Mutational analysis of a minibinder against a Salinicoccus guanylyltransferase

The target is a probable molybdenum cofactor guanylyltransferase from Salinicoccus, with the sequence: MTETIGIVLAGGNSTRFGEDKAFFELEGRPMYRHALDALVEAGRCDRIAISTNARLKAHFNGYQTVVDHPEFQDQGPLGGLFALAEAFPGQRLLVVTCDAPYVSPSWLQILHDRAVEHKDAIIVTKEGERLHPLIAVYQGSDLSKTIRQLLEENRRSMRALFEKKEMIEVDAALHDIDNGTFMNINRKTDIH

Its site combines a partly acidic helix face, a strand and neighbouring loops. The binder is a helical minibinder of 63 residues, which starts as: QLTLEELEKYYKEYRRLMFDAFYKKNEADMNGDKELAKYYGKLYKKYRKIVQALELAMAKKKQ

The predicted pose of the binder on its target:
Amino acid sequence: MTETIGIVLAGGNSTRFGEDKAFFELEGRPMYRHALDALVEAGRCDRIAISTNARLKAHFNGYQTVVDHPEFQDQGPLGGLFALAEAFPGQRLLVVTCDAPYVSPSWLQILHDRAVEHKDAIIVTKEGERLHPLIAVYQGSDLSKTIRQLLEENRRSMRALFEKKEMIEVDAALHDIDNGTFMNINRKTDIH
Amino acid sequence: QLTLEELEKYYKEYRRLMFDAFYKKNEADMNGDKELAKYYGKLYKKYRKIVQALELAMAKKKQ
Repeated sequence: MTETIGIVLAGGNSTRFGEDKAFFELEGRPMYRHALDALVEAGRCDRIAISTNARLKAHFNGYQTVVDHPEFQDQGPLGGLFALAEAFPGQRLLVVTCDAPYVSPSWLQILHDRAVEHKDAIIVTKEGERLHPLIAVYQGSDLSKTIRQLLEENRRSMRALFEKKEMIEVDAALHDIDNGTFMNINRKTDIH
Repeated sequence: QLTLEELEKYYKEYRRLMFDAFYKKNEADMNGDKELAKYYGKLYKKYRKIVQALELAMAKKKQ
């Protein structure tokens, strides 16, 4: 039986934030906790892992951490996804960036349940005309192999993966999702 | 009948228990302790169900 691994992406180094964003306190909790807590509340994850870098790895007690694979270091988000696919072969990766702290448990349930219905498809959040590749489900038995091929071709974007695998967009407009659910916090001034 | 304030108090308590159970399940999984992971997995599901019920009750009080 395929397990669902909840993934918090917490490896970014934002100089515009002036500190490690994952640990910035937002509403009484570090930023990464918002994504982690949503995954726990969604009730769809068998495990949670944190995608991060070597410098931050030690700060995530109690959860498995995944850093870039030695073969493909510093290859952007696709490199991080490759390391995750290698760490959890054949498993469903329900991915949430710590940059989007307002993603709800109910939205994660919708993504996950769609992914269960379409076991080889990537399930991506759509908000208006915008895709959110870091609020998405990555799965399929060929995931690691497909990513390796892209990285060997020097293609580094998550969107390059959409050209190679079936992708299903889940439109937030059809699900009564609150405005601001997918807002990225990239600077402290984005906080209201 | 519970007030909104009492519901919010229980919500915070059971939410904390839910997160603790999930944390301990994950720790047991990392240690290869299948029986402990199963125990905390069941506990997590129980508390999550209570949290959901409290969320619904609080939503009704706000209508």

The target helix presents D37, V40 and E41, the strand R47 and I48, and the loops G43, C45, D46 and G62 to Q64. All structures and outcomes here come from computation rather than measurement. Each candidate is made from and compared with the baseline, the best design so far. Mutations always refer to the binder.

Assuming the binder acquires M18Y/R48S, the complex is predicted to be far less stable. In the baseline, binder M18 rests against target E41, while binder R48 hydrogen bonds to the target backbone at E41 and A42. The variant cannot be placed reliably, so its contacts are unknown, and this pair alone does not show which mutation is responsible.

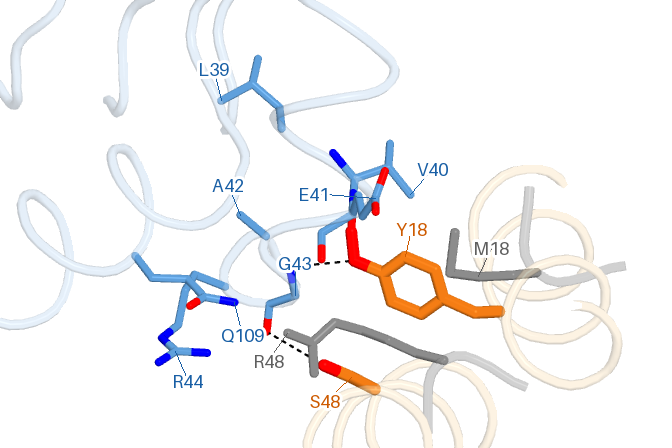
M18Y/R48S near target residues L39 to R44 and Q109, with old side chains in gray, new ones in orange and target residues in blue. Here and below, any dashes link polar atoms that lie close in one sampled model; some don't hold up in repeat predictions, and the text doesn't count them.

The D29I variant's affinity is estimated to be higher than the baseline's. Both side chains lie against target R47, but the aspartate forms no salt bridge despite its complementary charge. Isoleucine may be better suited to covering the hydrocarbon portion of the arginine, since it has no charge to strip of water. D29I is carried forward.

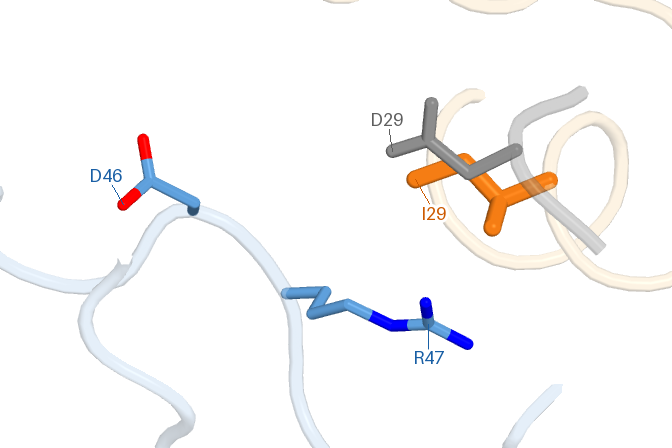
D29I beside target D46 and R47.

After F19V, the predicted affinity is much lower. Phenylalanine spans D37, V40 and E41 on the target helix, whereas valine reaches only the latter two. The binder shifts and, despite some new contacts, loses the salt bridge from its R15 to target E41. A broad ring here probably helps to set the binder's orientation.

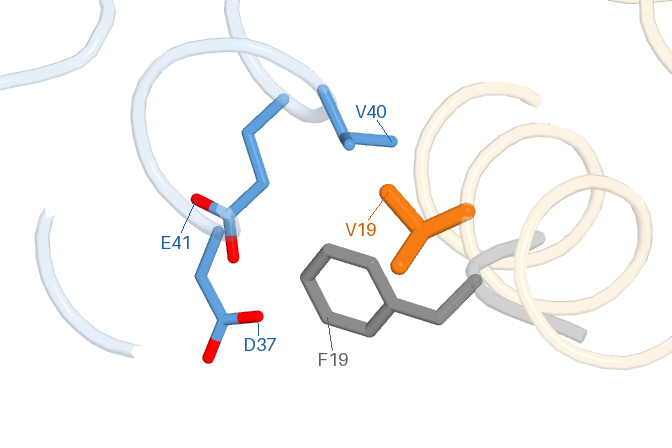
F19V against target D37, V40 and E41.

The F19M/M30Q variant's modelled affinity sinks far below the baseline. Methionine at 19 meets the same target residues as phenylalanine, but position 30 leaves target G62, Y63 and Q64 to hydrogen bond with the backbone of N61. The binder moves, and its F22 parts from target R47. Either the missing ring or the redirected loop contact could be responsible.

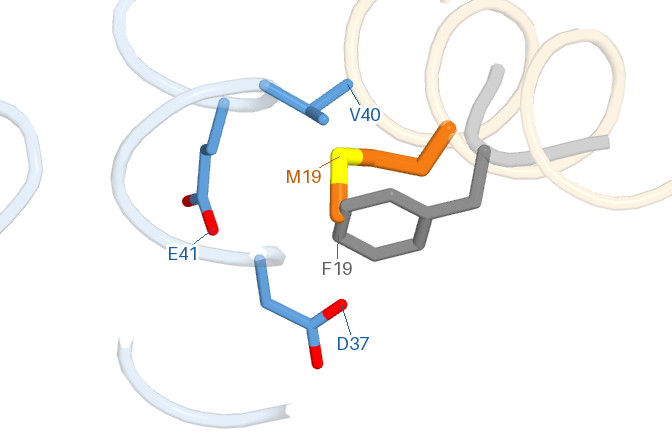
F19M against target D37, V40 and E41.

With M30A, the complex is expected to be less stable. Alanine is too short to maintain the methionine's contacts with target G62, Y63 and Q64, and binder F22 also loses touch with Y63. The long, flexible methionine seems both to cover this loop and to support the packing nearby.

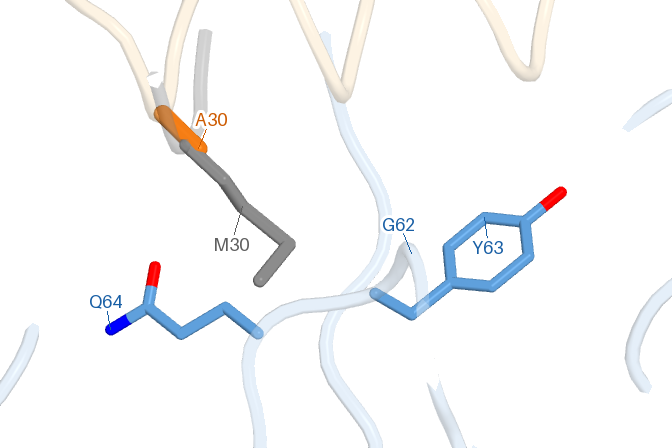
M30A beside target G62, Y63 and Q64.

For M18Y alone, affinity is estimated to be far lower than the baseline's. Methionine lies against target E41, and with tyrosine there is again no dependable placement of the binder. This mutation is therefore sufficient for a large loss even with binder R48 intact. A rigid ring may not fit here, although no reliable contacts are available to confirm this.

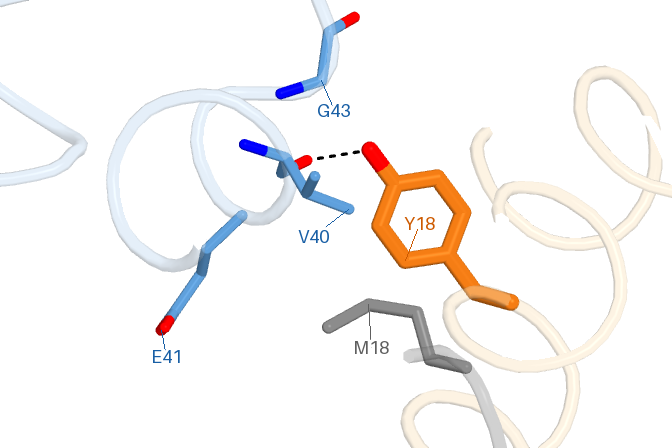
M18Y near target V40, E41 and G43.

After I29V/M30Y, the computed affinity is much lower. Valine still touches target R47, but tyrosine keeps only Q64 of the methionine's target partners, and binder F22 separates from target R47 and Y63. The ring may follow the loop less well than methionine does, although its effect cannot be separated from the shortening at 29.

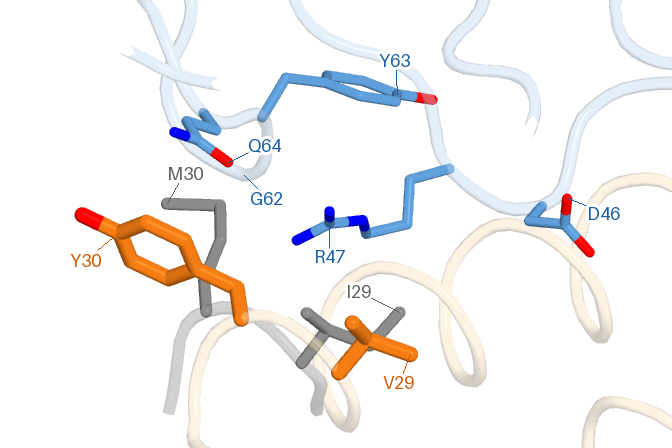
I29V/M30Y with target D46, R47 and G62 to Q64.

The R15A/K25E variant's affinity is predicted to fall far below the baseline. Binder R15 forms a salt bridge with target E41, and binder K25 donates a hydrogen bond to the backbone of target D46. Neither replacement holds a lasting contact, and glutamate cannot act as that donor. The binder shifts, also breaking the bond from its N26 to the backbone of target I48. Removing the positive charge near target R29 apparently does not compensate for these combined losses.

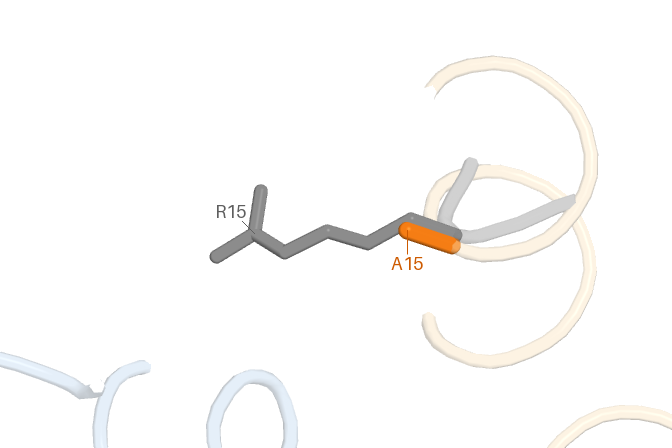
R15A, with the old binder superimposed on the new pose and no target residue near enough to draw.

Should the binder acquire F19H/R48S, the modelled complex becomes less stable. Histidine preserves the ring's contacts on the target helix and adds a hydrogen bond to E41. Serine, however, only grazes target G43 and gives up the arginine's bonds to the backbone of E41 and A42. These lost bonds are a plausible cause, though the serine is not tested alone.

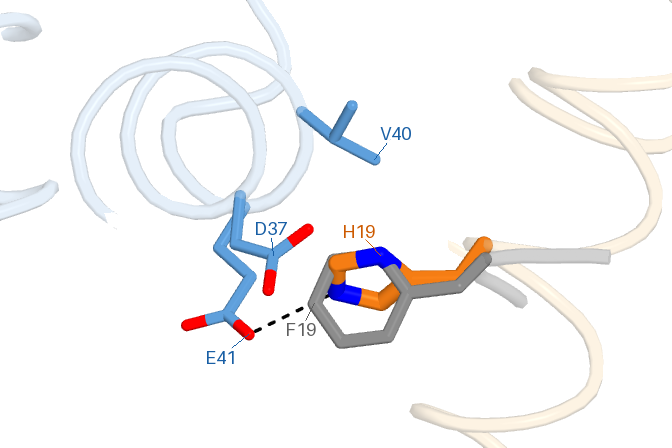
F19H against target D37, V40 and E41.

The E27T/Y44W variant's estimated affinity is far lower than the baseline's. Position 27 loses only a marginal contact with target G62. Tryptophan at 44 lacks the hydroxyl with which tyrosine bonds to the backbone of target V40, and settles on G43 instead, while binder R48 loses its backbone bonds too. The larger ring may disturb both polar attachments of the binder's second helix.

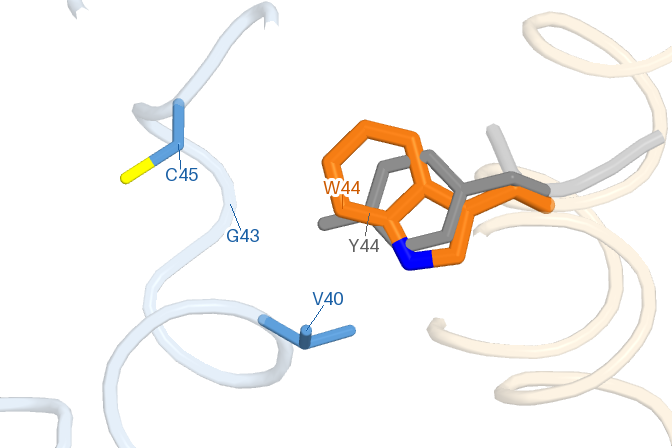
Y44W near target V40, G43 and C45.

After E27Q/R48H, the predicted affinity is higher. Glutamine sits against target G62, which glutamate hardly reached. Histidine gives up the bond to target A42 but keeps the bond to the E41 backbone and the contact with G43, without placing a full positive charge near target R44. Binder F22 also gains target C45 and D46. Reduced repulsion and closer packing may both contribute, and the two mutations enter the baseline together.

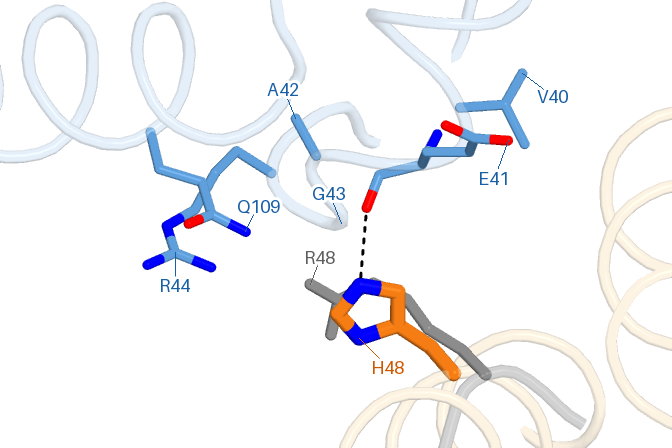
R48H among target residues V40 to R44 and Q109.

The I29R variant's computed affinity drops far below the baseline. Arginine gains a salt bridge to target E3, but it lies against the similarly charged target R47, which isoleucine covered without repulsion. Binder F22 loses target D46 and Y63, and binder N26 loses target R47. The new ion pair seems insufficient to offset the like charges and disturbed packing.

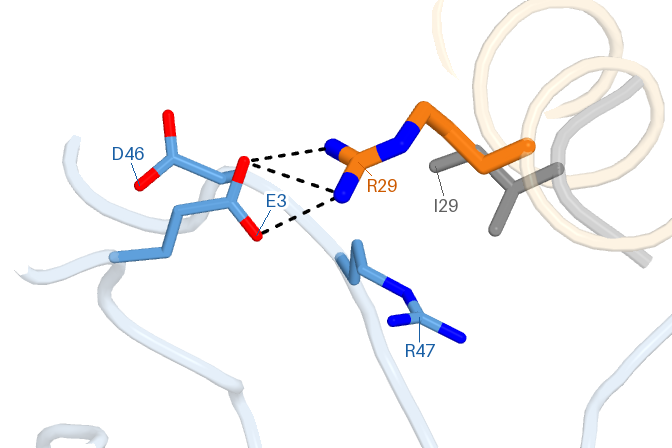
I29R with target E3, D46 and R47.

Assuming the binder takes on F22N/Q52S, the complex is expected to be far less stable. Binder F22 occupies the centre of the site, touching target V40, C45 to I48 and Y63, whereas binder Q52 merely brushes target Q109. No trustworthy arrangement emerges for the variant. Exchanging the central ring for a small amide is the likelier cause, although it is not isolated.

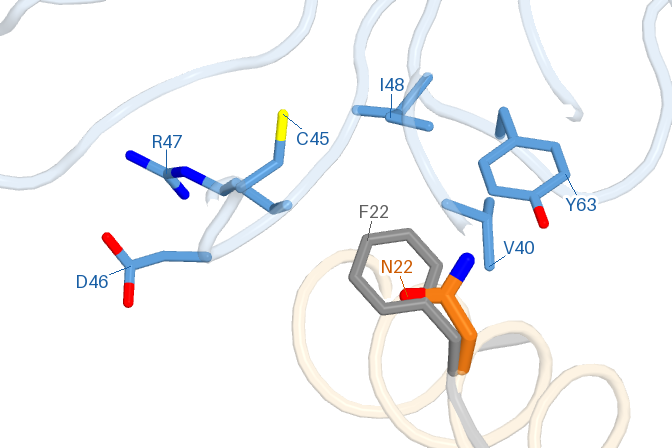
F22N, with the variant superimposed on the earlier design's pose, among target V40, C45 to I48 and Y63.

For K25R/I29K, affinity is estimated to be much lower than the baseline's. Arginine at 25 retains the backbone bond to target D46 and adds one to C45, while lysine at 29 pairs with target E3 and still touches R47. Yet binder F22 and N26 both lose target Y63, and F22 also loses D46. The resemblance to I29R suggests that positive charge at 29 is unfavourable, leaving the effect of K25R uncertain.

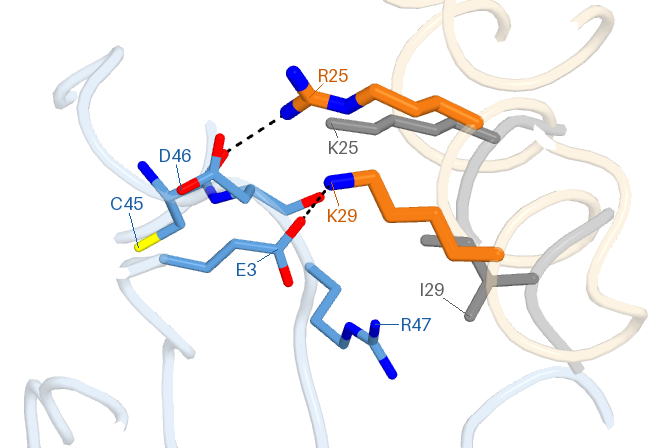
K25R/I29K with target E3, C45, D46 and R47.

After Q27S, the predicted affinity is about the same. Serine scarcely reaches target G62, on which glutamine rests, so this contact appears to matter little. That hints, without proving it, that the earlier gain came from R48H or from removing the charge at 27. The baseline keeps Q27.

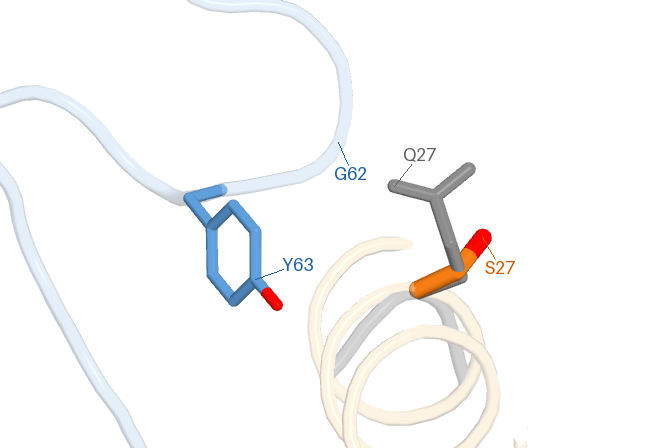
Q27S beside target G62 and Y63.

The H48E/Q52T variant's modelled affinity sinks below the baseline. Glutamate stays against target G43 but cannot donate the histidine's hydrogen bond to the E41 backbone, and threonine drops a faint contact with target Q109. Like the serine variants at 48, this pair suggests a need for a donor that reaches the backbone, although a second mutation accompanies each case.

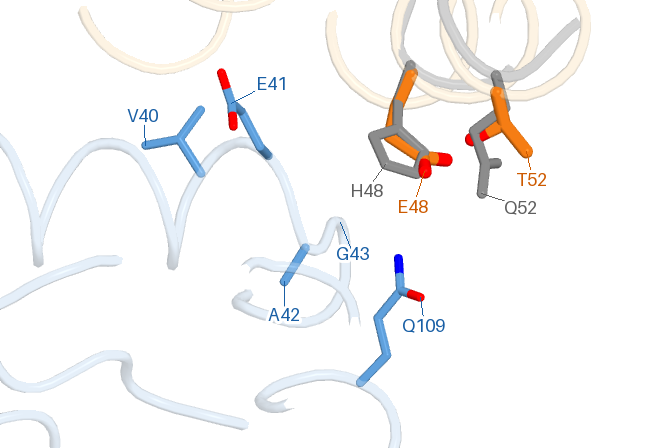
H48E/Q52T near target V40 to G43 and Q109.

With N26Y/Y44F, the complex is predicted to be far less stable. Position 26 exchanges its bond to the backbone of target I48 for one to Q64, turning from the strand to the loop. Phenylalanine at 44 touches target V40 and G43 but has no hydroxyl for the V40 backbone. Binder F22 and Y23 also lose target Y63. The new contacts seem poor substitutes for the original bonds, whose separate contributions remain unresolved.

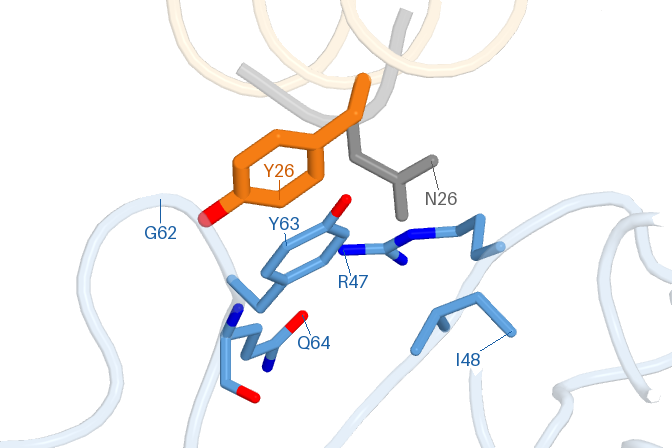
N26Y with target R47, I48 and G62 to Q64.

The F19Y variant's affinity is estimated to be close to the baseline's. Tyrosine keeps the packing on target D37, V40 and E41 and adds hydrogen bonds to E41 and the D37 backbone. These may simply replace bonds to water, or be offset as binder E55 comes near the similarly charged target E41. The baseline retains F19.

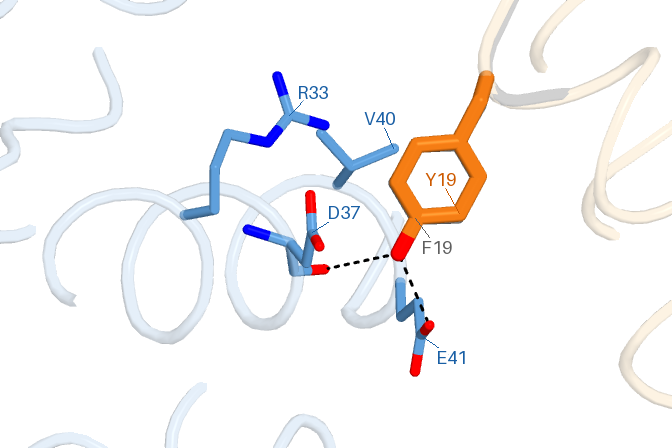
F19Y with target R33, D37, V40 and E41.

The best design overall carries E27Q/D29I/R48H. It has a confidently modelled interface and is predicted to bind far better than the starting design. Its sequence is: QLTLEELEKYYKEYRRLMFDAFYKKNQAIMNGDKELAKYYGKLYKKYHKIVQALELAMAKKKQ

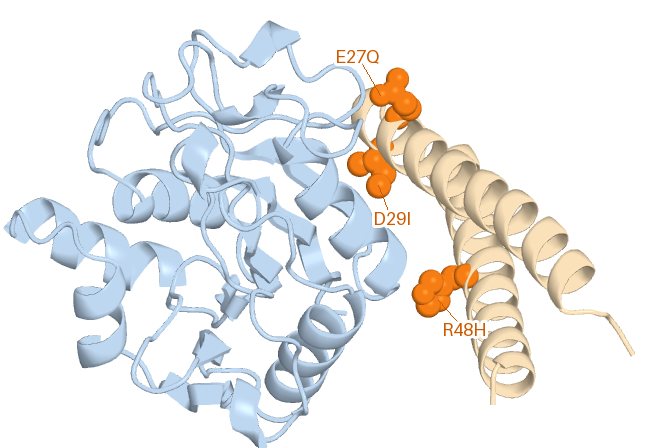
The whole final complex, with the target in pale blue, the binder in pale orange and side chains that differ from the start as orange spheres.

The predictions favour a binder whose first helix lays nonpolar side chains across the site: phenylalanine at 22 in the centre, phenylalanine or tyrosine at 19 on the target helix, flexible methionines at 18 and 30, and isoleucine at 29 against target R47. Binder Y23 adds packing on the target loop but is never varied, while position 27 accepts glutamine or serine.

Around this core, they favour hydrogen bonds to the target backbone from binder K25, N26, Y44 and H48, together with the salt bridge from binder R15 to target E41, although this evidence comes from paired mutations. They disfavour tyrosine at 18, small side chains at 19, 30 and probably 22, and positive charge at 29. Added hydrogen bonds or salt bridges bring no predicted benefit in the candidates that also loosen the packing around binder F22.